The target was the 16 kDa phloem protein 1 from Cucurbita. The site in question was a patch of β-strands and adjoining loops, with a mixture of charged, polar and nonpolar side chains.

Target sequence: MGMGMMEVHLISGKGLQAHDPLNKPIDPYAEINFKGQERMSKVAKNAGPNPLWDEKFKFLAEYPGSGGDFHILFKVMDHDAIDGDDYIGDVKIDVKNLLAEGVRKGKSEMPPRMYHVLAHKIHFKGEIEVGVSFKLQGGGGCGGCYPWEN

The binder was a nanobody (VHH), a single antibody domain with three variable loops, CDR1 to CDR3.

Starting sequence: QVQLQESGGGLVQPGGSLRLSCAASGFLFSYSYMYWVRQAPEKGLEWVSTIDGTGGNTYYKDSVKGRFTVSRDNAKNTLYLQMNSLKPEDAAQYYCAKGIPIAIDDDPSRFRETYRGQGTQVTVSS

Folding the sequences together gives this model.
Amino acid sequence: MGMGMMEVHLISGKGLQAHDPLNKPIDPYAEINFKGQERMSKVAKNAGPNPLWDEKFKFLAEYPGSGGDFHILFKVMDHDAIDGDDYIGDVKIDVKNLLAEGVRKGKSEMPPRMYHVLAHKIHFKGEIEVGVSFKLQGGGGCGGCYPWEN
Amino acid sequence: QVQLQESGGGLVQPGGSLRLSCAASGFLFSYSYMYWVRQAPEKGLEWVSTIDGTGGNTYYKDSVKGRFTVSRDNAKNTLYLQMNSLKPEDAAQYYCAKGIPIAIDDDPSRFRETYRGQGTQVTVSS
Repeated sequence: MGMGMMEVHLISGKGLQAHDPLNKPIDPYAEINFKGQERMSKVAKNAGPNPLWDEKFKFLAEYPGSGGDFHILFKVMDHDAIDGDDYIGDVKIDVKNLLAEGVRKGKSEMPPRMYHVLAHKIHFKGEIEVGVSFKLQGGGGCGGCYPWEN
Repeated sequence: QVQLQESGGGLVQPGGSLRLSCAASGFLFSYSYMYWVRQAPEKGLEWVSTIDGTGGNTYYKDSVKGRFTVSRDNAKNTLYLQMNSLKPEDAAQYYCAKGIPIAIDDDPSRFRETYRGQGTQVTVSS
């Protein structure tokens, strides 16, 4: 069993489309969830379909742990201060192999790539650029240390 | 179901100290950013402090830095706020909250609140 820090780099979006056909400028952001750990990006105000977030998010990651689902879920949203936020689509990134390699080798990386944003699993709504890395907690002999040590 | 229960409020003289506690259940406490917020009579909700899931990073509103200390005991699912050198302007209803951080390194006061407790009253008499 190994534990460490997974870092998600949410870089950009491309061709993001609101579900609403009115073609108004969108203000994209992402909600990110891994194993119940929830994060949110900044709203890319006035960014339209090609936002640049360039944000990093840290998650506690354990492998094999209790097993189960090793997907990072991204929910891409369009912020609307007046009419409430609109859903754009989802991305799921499977990190099981990343974590398995990272536990075995001490670190691992999925270099940035574009992932399809899919509404309701089938409707293409653009892409987001995401990289993921993992670093196993060092074995520095601290019996009470937390895995989130800097 | 998420539950947050604050305790430890009360009446204290200026310069005094109080330790607030927040018992948490119904979620993965050690995975969650936790927050202290407060509300004085006829005023809006005000951010006080943020702590990450392990307690390794803590953040404070400028007016409480050096006087307040946030901490957590993940084995007991409990969040704490040690308040020293209390001032009349610290009098408020204090709430613990579970939230989703938004750009924590840029502005630790920004979060989406997912749950807030019932609160505990802190009164500072002059």

Residues were numbered sequentially along each chain, not by an antibody scheme. All structures and binding outcomes here were computed predictions, and none was measured in an experiment. Each variant carried one substitution made on the running best. At first that was the starting design, which could not be placed on the target with confidence.

## Variant 1: A103V

A103V, in the binder's CDR3, underperformed the starting design in silico. Valine added two methyl groups and a branch close to the backbone. Neither design had a reliable pose, so contacts could not explain the result.

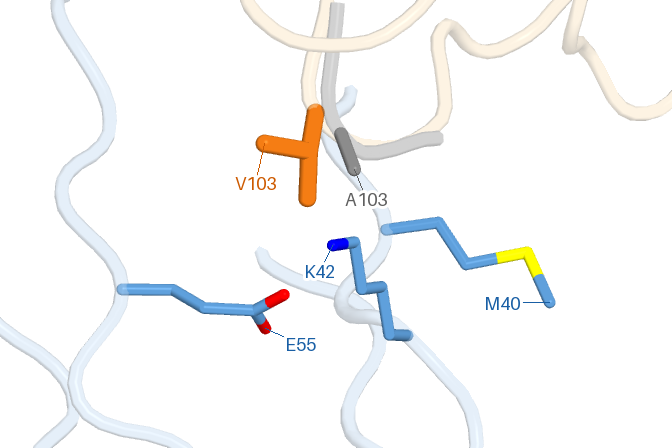
Binder substitution A103V, with the old side chain in gray, the new one in orange, and target residues M40, K42 and E55 in blue. Each close-up shows one of several predicted models, with close polar atoms joined by dashes; the text counts only contacts that most of the models share.

## Variant 2: P101I

P101I, also in CDR3, was inferior by the score. It exchanged a ring that restricts the backbone for a branched hydrocarbon chain. A looser loop may have been the cost, although the binding geometry was uncertain both before and after.

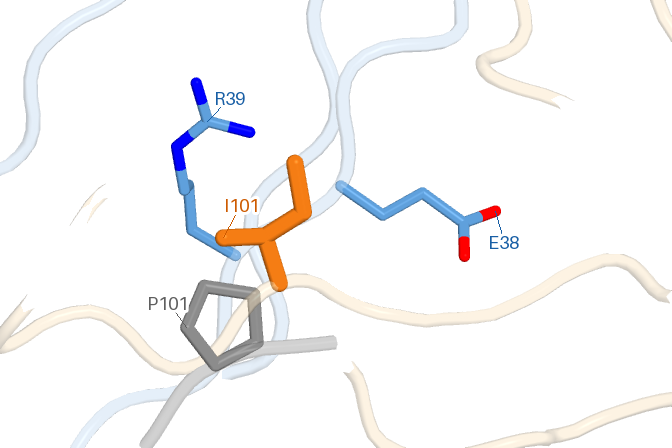
Binder substitution P101I, shown with target residues E38 and R39.

## Variant 3: N57S

In CDR2, N57S was about level with the starting design by the score and was not kept. One small polar side chain replaced another, and the nanobody still had no dependable placement from which to read contacts.

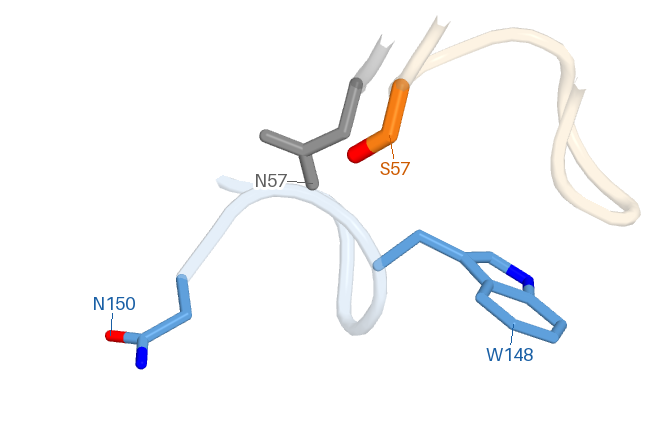
N57S on the binder, with W148 and N150 of the target.

## Variant 4: I102L

The CDR3 substitution I102L underperformed in silico. Leucine kept the size and hydrophobicity of isoleucine but moved the branch one carbon outward. This suggested that shape mattered here, though neither model was trustworthy enough to show how.

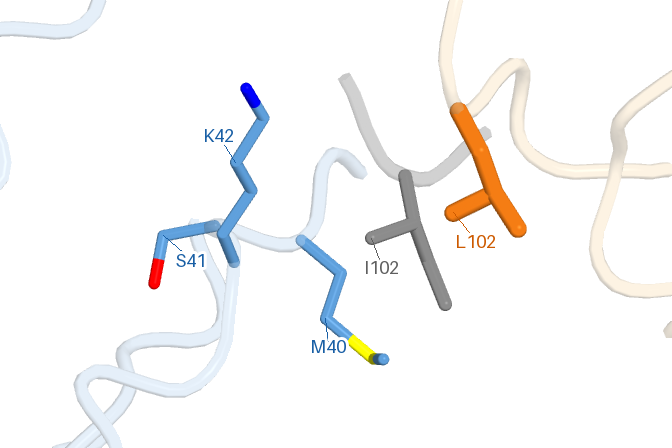
Binder substitution I102L, with target residues M40, S41 and K42.

## Variant 5: I102T

At the same position, I102T was inferior to the starting design by the score. Threonine kept the β-branch but was smaller and carried a hydroxyl. The pose remained unresolved, but the two variants together suggested that neither branching nor nonpolar bulk was sufficient alone.

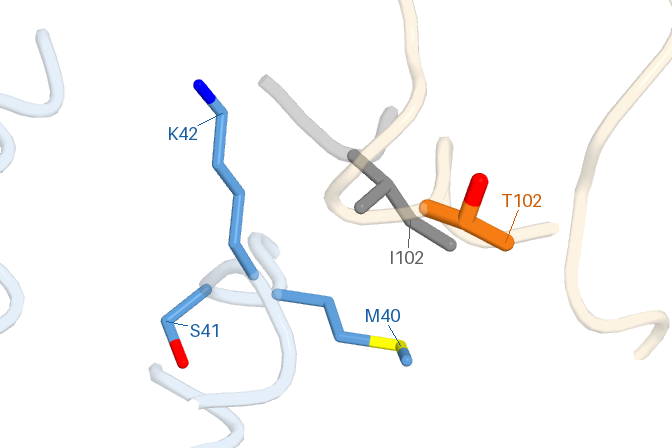
I102T on the binder, with M40, S41 and K42 of the target.

## Variant 6: Y33R

Y33R, in CDR1, underperformed in silico, leaving the starting design as the running best. An aromatic ring gave way to a flexible, positively charged chain. Without a credible pose, the effect of losing the ring could not be separated from that of adding the charge.

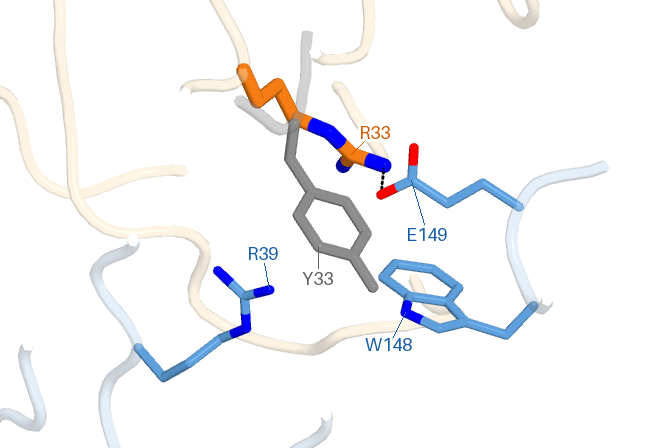
Binder substitution Y33R, shown with target residues R39, W148 and E149.

## Variant 7: G53E

G53E, in CDR2, outperformed the starting design in silico and became the running best. Glycine had offered no side chain, and the complex had been poorly defined. The variant adopted a confident pose, in which binder E53 formed a salt bridge with target R39. Pairing a carboxylate with this arginine plausibly helped fix the nanobody in one orientation.

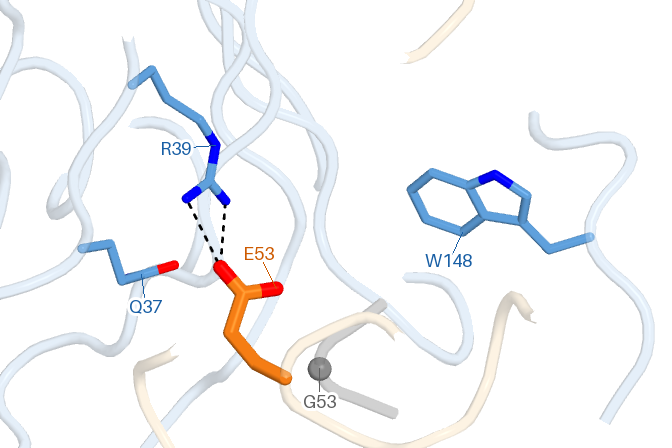
G53E on the binder, with target residues Q37, R39 and W148.

## Variant 8: Y33F

Made on the G53E design, Y33F roughly matched the running best in silico and was not carried forward. Tyrosine and phenylalanine both lay against target R39, so the hydroxyl appeared dispensable. Aromatic rings often pack well against arginine, which also offered a possible reading of Y33R: it had removed the ring and put a positive charge where target R39 would sit.

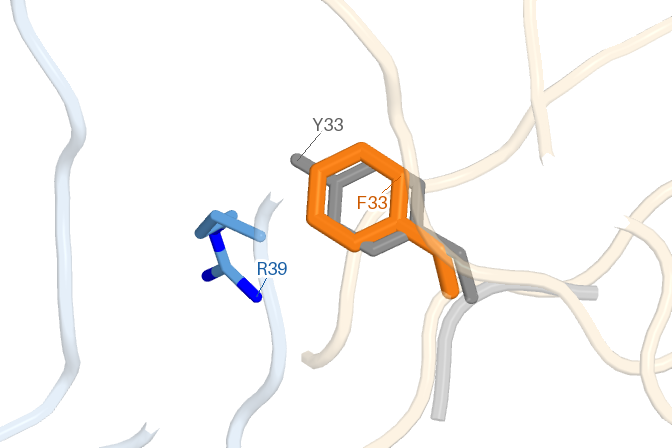
Binder substitution Y33F, shown with target residue R39.

## Variant 9: I102Q

I102Q was far inferior to the running best by the score. Binder I102 had rested against target M40, whereas the glutamine variant could no longer be placed reliably. A polar amide was probably a poor partner for the nonpolar methionine side chain, in line with the result for threonine.

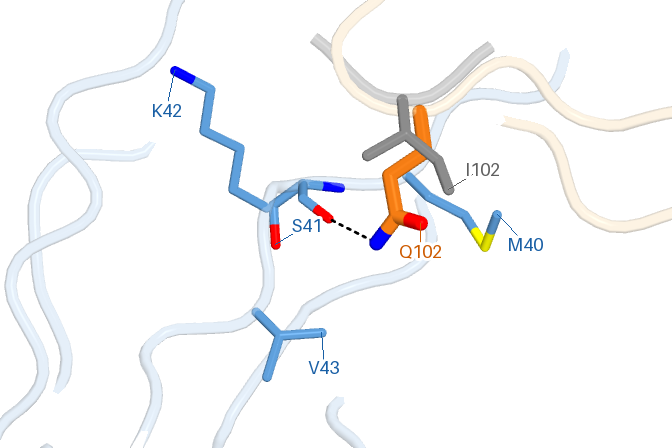
I102Q on the binder, with M40, S41, K42 and V43 of the target.

## Variant 10: Y31T

The CDR1 substitution Y31T was superior by the score and joined G53E in the running best. Tyrosine had packed against K35 and G36 in a target loop. Threonine gave up the K35 contact, stayed against G36 and made a hydrogen bond to its backbone. Because glycine leaves the main chain accessible, a short hydroxyl-bearing side chain may have suited this spot better than a bulky ring.

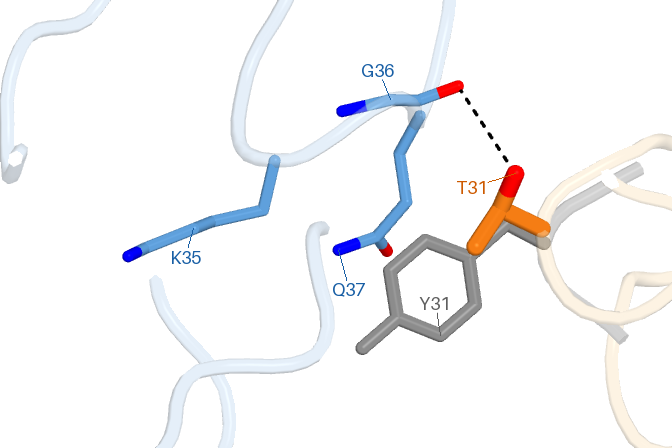
Binder substitution Y31T, with target residues K35, G36 and Q37.

## Variant 11: A103V

A103V, now made alongside Y31T and G53E, outperformed the running best in silico and was carried forward. Alanine had touched target K42. Valine instead packed against target S41, E55 and F57, and its backbone formed a hydrogen bond with the backbone of target M40. Further along CDR3, binder D105 gained a salt bridge with target K58.

The larger, β-branched side chain probably helped seat the loop along the target strand. The same substitution had underperformed in the starting design, so its value depended on the background. Perhaps it helped only once other contacts held the nanobody in place.

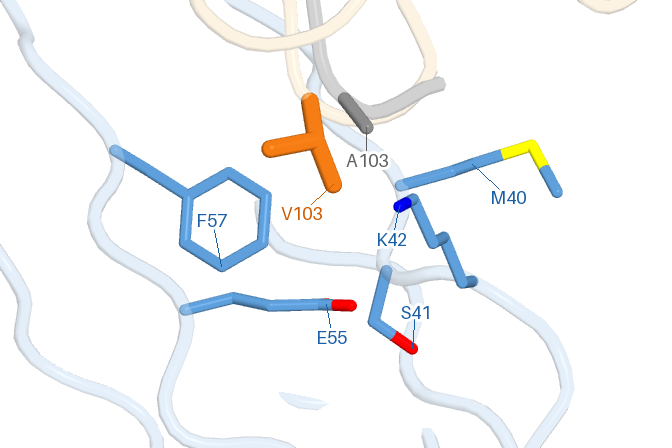
A103V on the binder, with target residues M40, S41, K42, E55 and F57.

## Variant 12: E53D

E53D, in CDR2, underperformed in silico by a wide margin. Glutamate had lain against target Q37 while forming its salt bridge with target R39, and with aspartate the pose became uncertain. The charge was unchanged and the chain was one methylene shorter, which implied that reach mattered as well as charge.

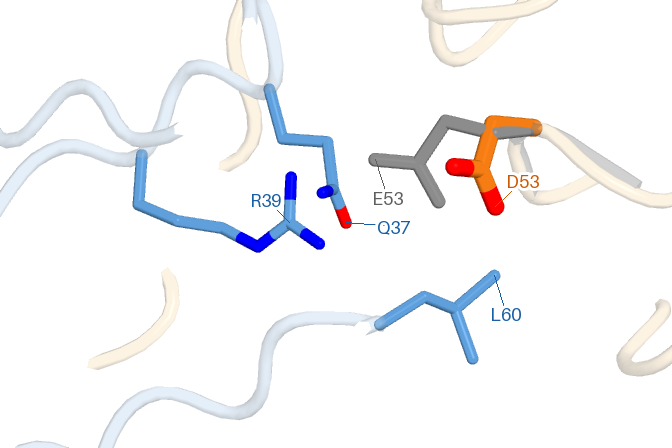
Binder substitution E53D, with the variant laid onto the earlier design's pose and target residues Q37, R39 and L60 drawn.

## Variant 13: E53S

By the score, E53S was far inferior to the running best. The packing against target Q37 and the salt bridge with R39 both disappeared, serine found no lasting contact, and the pose shifted. Glycine, aspartate and serine had thus all ranked below glutamate, consistent with a need for both length and negative charge.

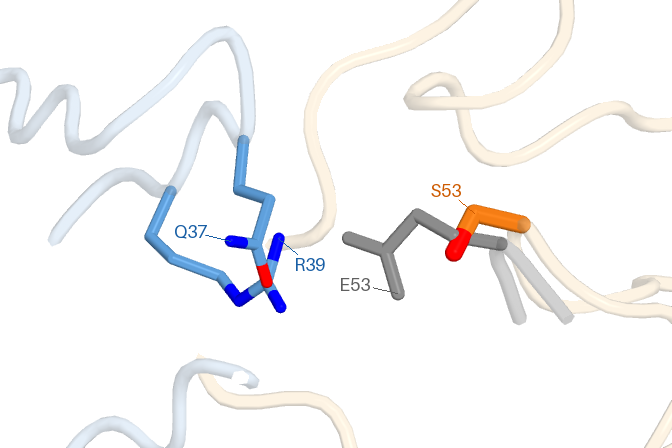
E53S on the binder, with Q37 and R39 of the target.

## Variant 14: I102Q

I102Q, repeated on the design carrying T31, E53 and V103, greatly underperformed in silico. Isoleucine had contacted target M40 and K42, while glutamine kept only M40. The neighboring binder residue V103 picked up a contact with K42, but lost its backbone hydrogen bond with M40 and its packing against target S41 and E55. Isoleucine therefore seemed to serve two purposes, supplying its own contacts and holding the next residue in position.

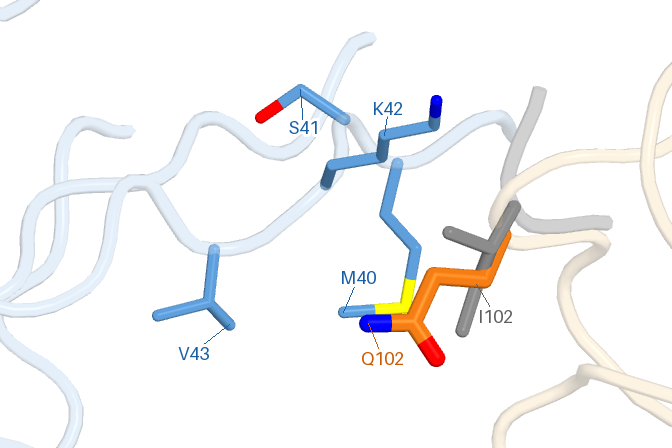
Binder substitution I102Q, shown with target residues M40, S41, K42 and V43.

## Variant 15: P101S

The CDR3 substitution P101S was inferior by the score, and the gap was large. Proline had made a main-chain hydrogen bond with the backbone of target M40, and the serine variant had no well-defined pose. Serine could have offered the same carbonyl oxygen, so the likelier loss was the ring's restraint on the loop. That inference also fitted P101I.

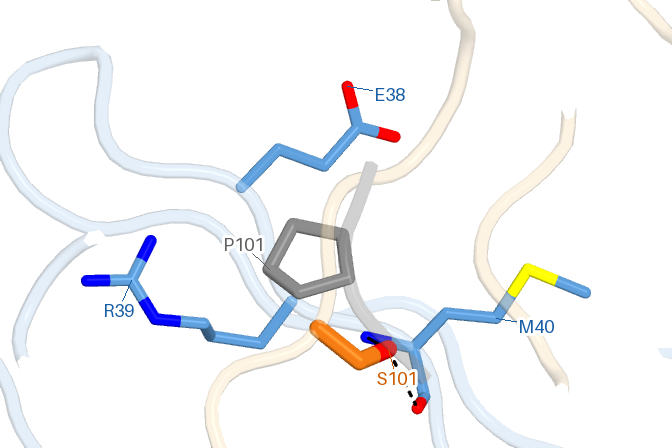
P101S on the binder, with target residues E38, R39 and M40.

## The overall best design

The best design was variant 11, which combined Y31T, G53E and A103V. It far outperformed the starting design in silico, and its interface was predicted with confidence.

Final sequence: QVQLQESGGGLVQPGGSLRLSCAASGFLFSTSYMYWVRQAPEKGLEWVSTIDETGGNTYYKDSVKGRFTVSRDNAKNTLYLQMNSLKPEDAAQYYCAKGIPIVIDDDPSRFRETYRGQGTQVTVSS

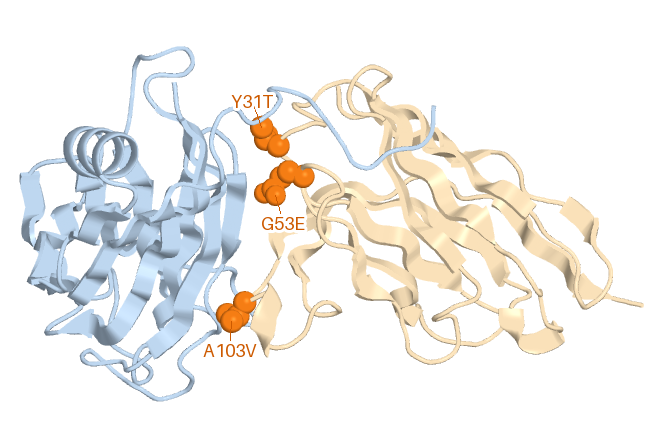
The whole final complex, with the target in pale blue, the binder in pale orange, and the side chains from Y31T, G53E and A103V as orange spheres.

## What the target wanted from a binder

The modelled interface centered on target residues E38 to K42, with CDR3 lying alongside. Binder I100 packed against E38, R39 and M40, while P101 and V103 both made backbone hydrogen bonds with M40. The predictions favored a restrained, nonpolar segment here: proline at 101, isoleucine at 102 and, with T31 and E53 present, valine at 103.

In the other binder loops, they favored glutamate at 53 to reach target R39, an aromatic ring at 33 to lie against the same arginine, and threonine at 31 to bond with the backbone of target G36.

Further salt bridges joined binder K98 to target E38, binder D105 to target K58, binder D106 to target K42, and binder R112 to target E31. Binder R110 sat near the like charge of target K42, a possible liability. None of these binder positions was varied, so their individual contributions remained untested.

The predictions disfavored shortening the side chain at 53, placing arginine at 33, replacing the proline at 101, and making 102 polar or differently branched. Even the conservative exchanges E53D and I102L were predicted to weaken binding, so the favored side chains appeared to match the target in length and shape as well as in chemistry.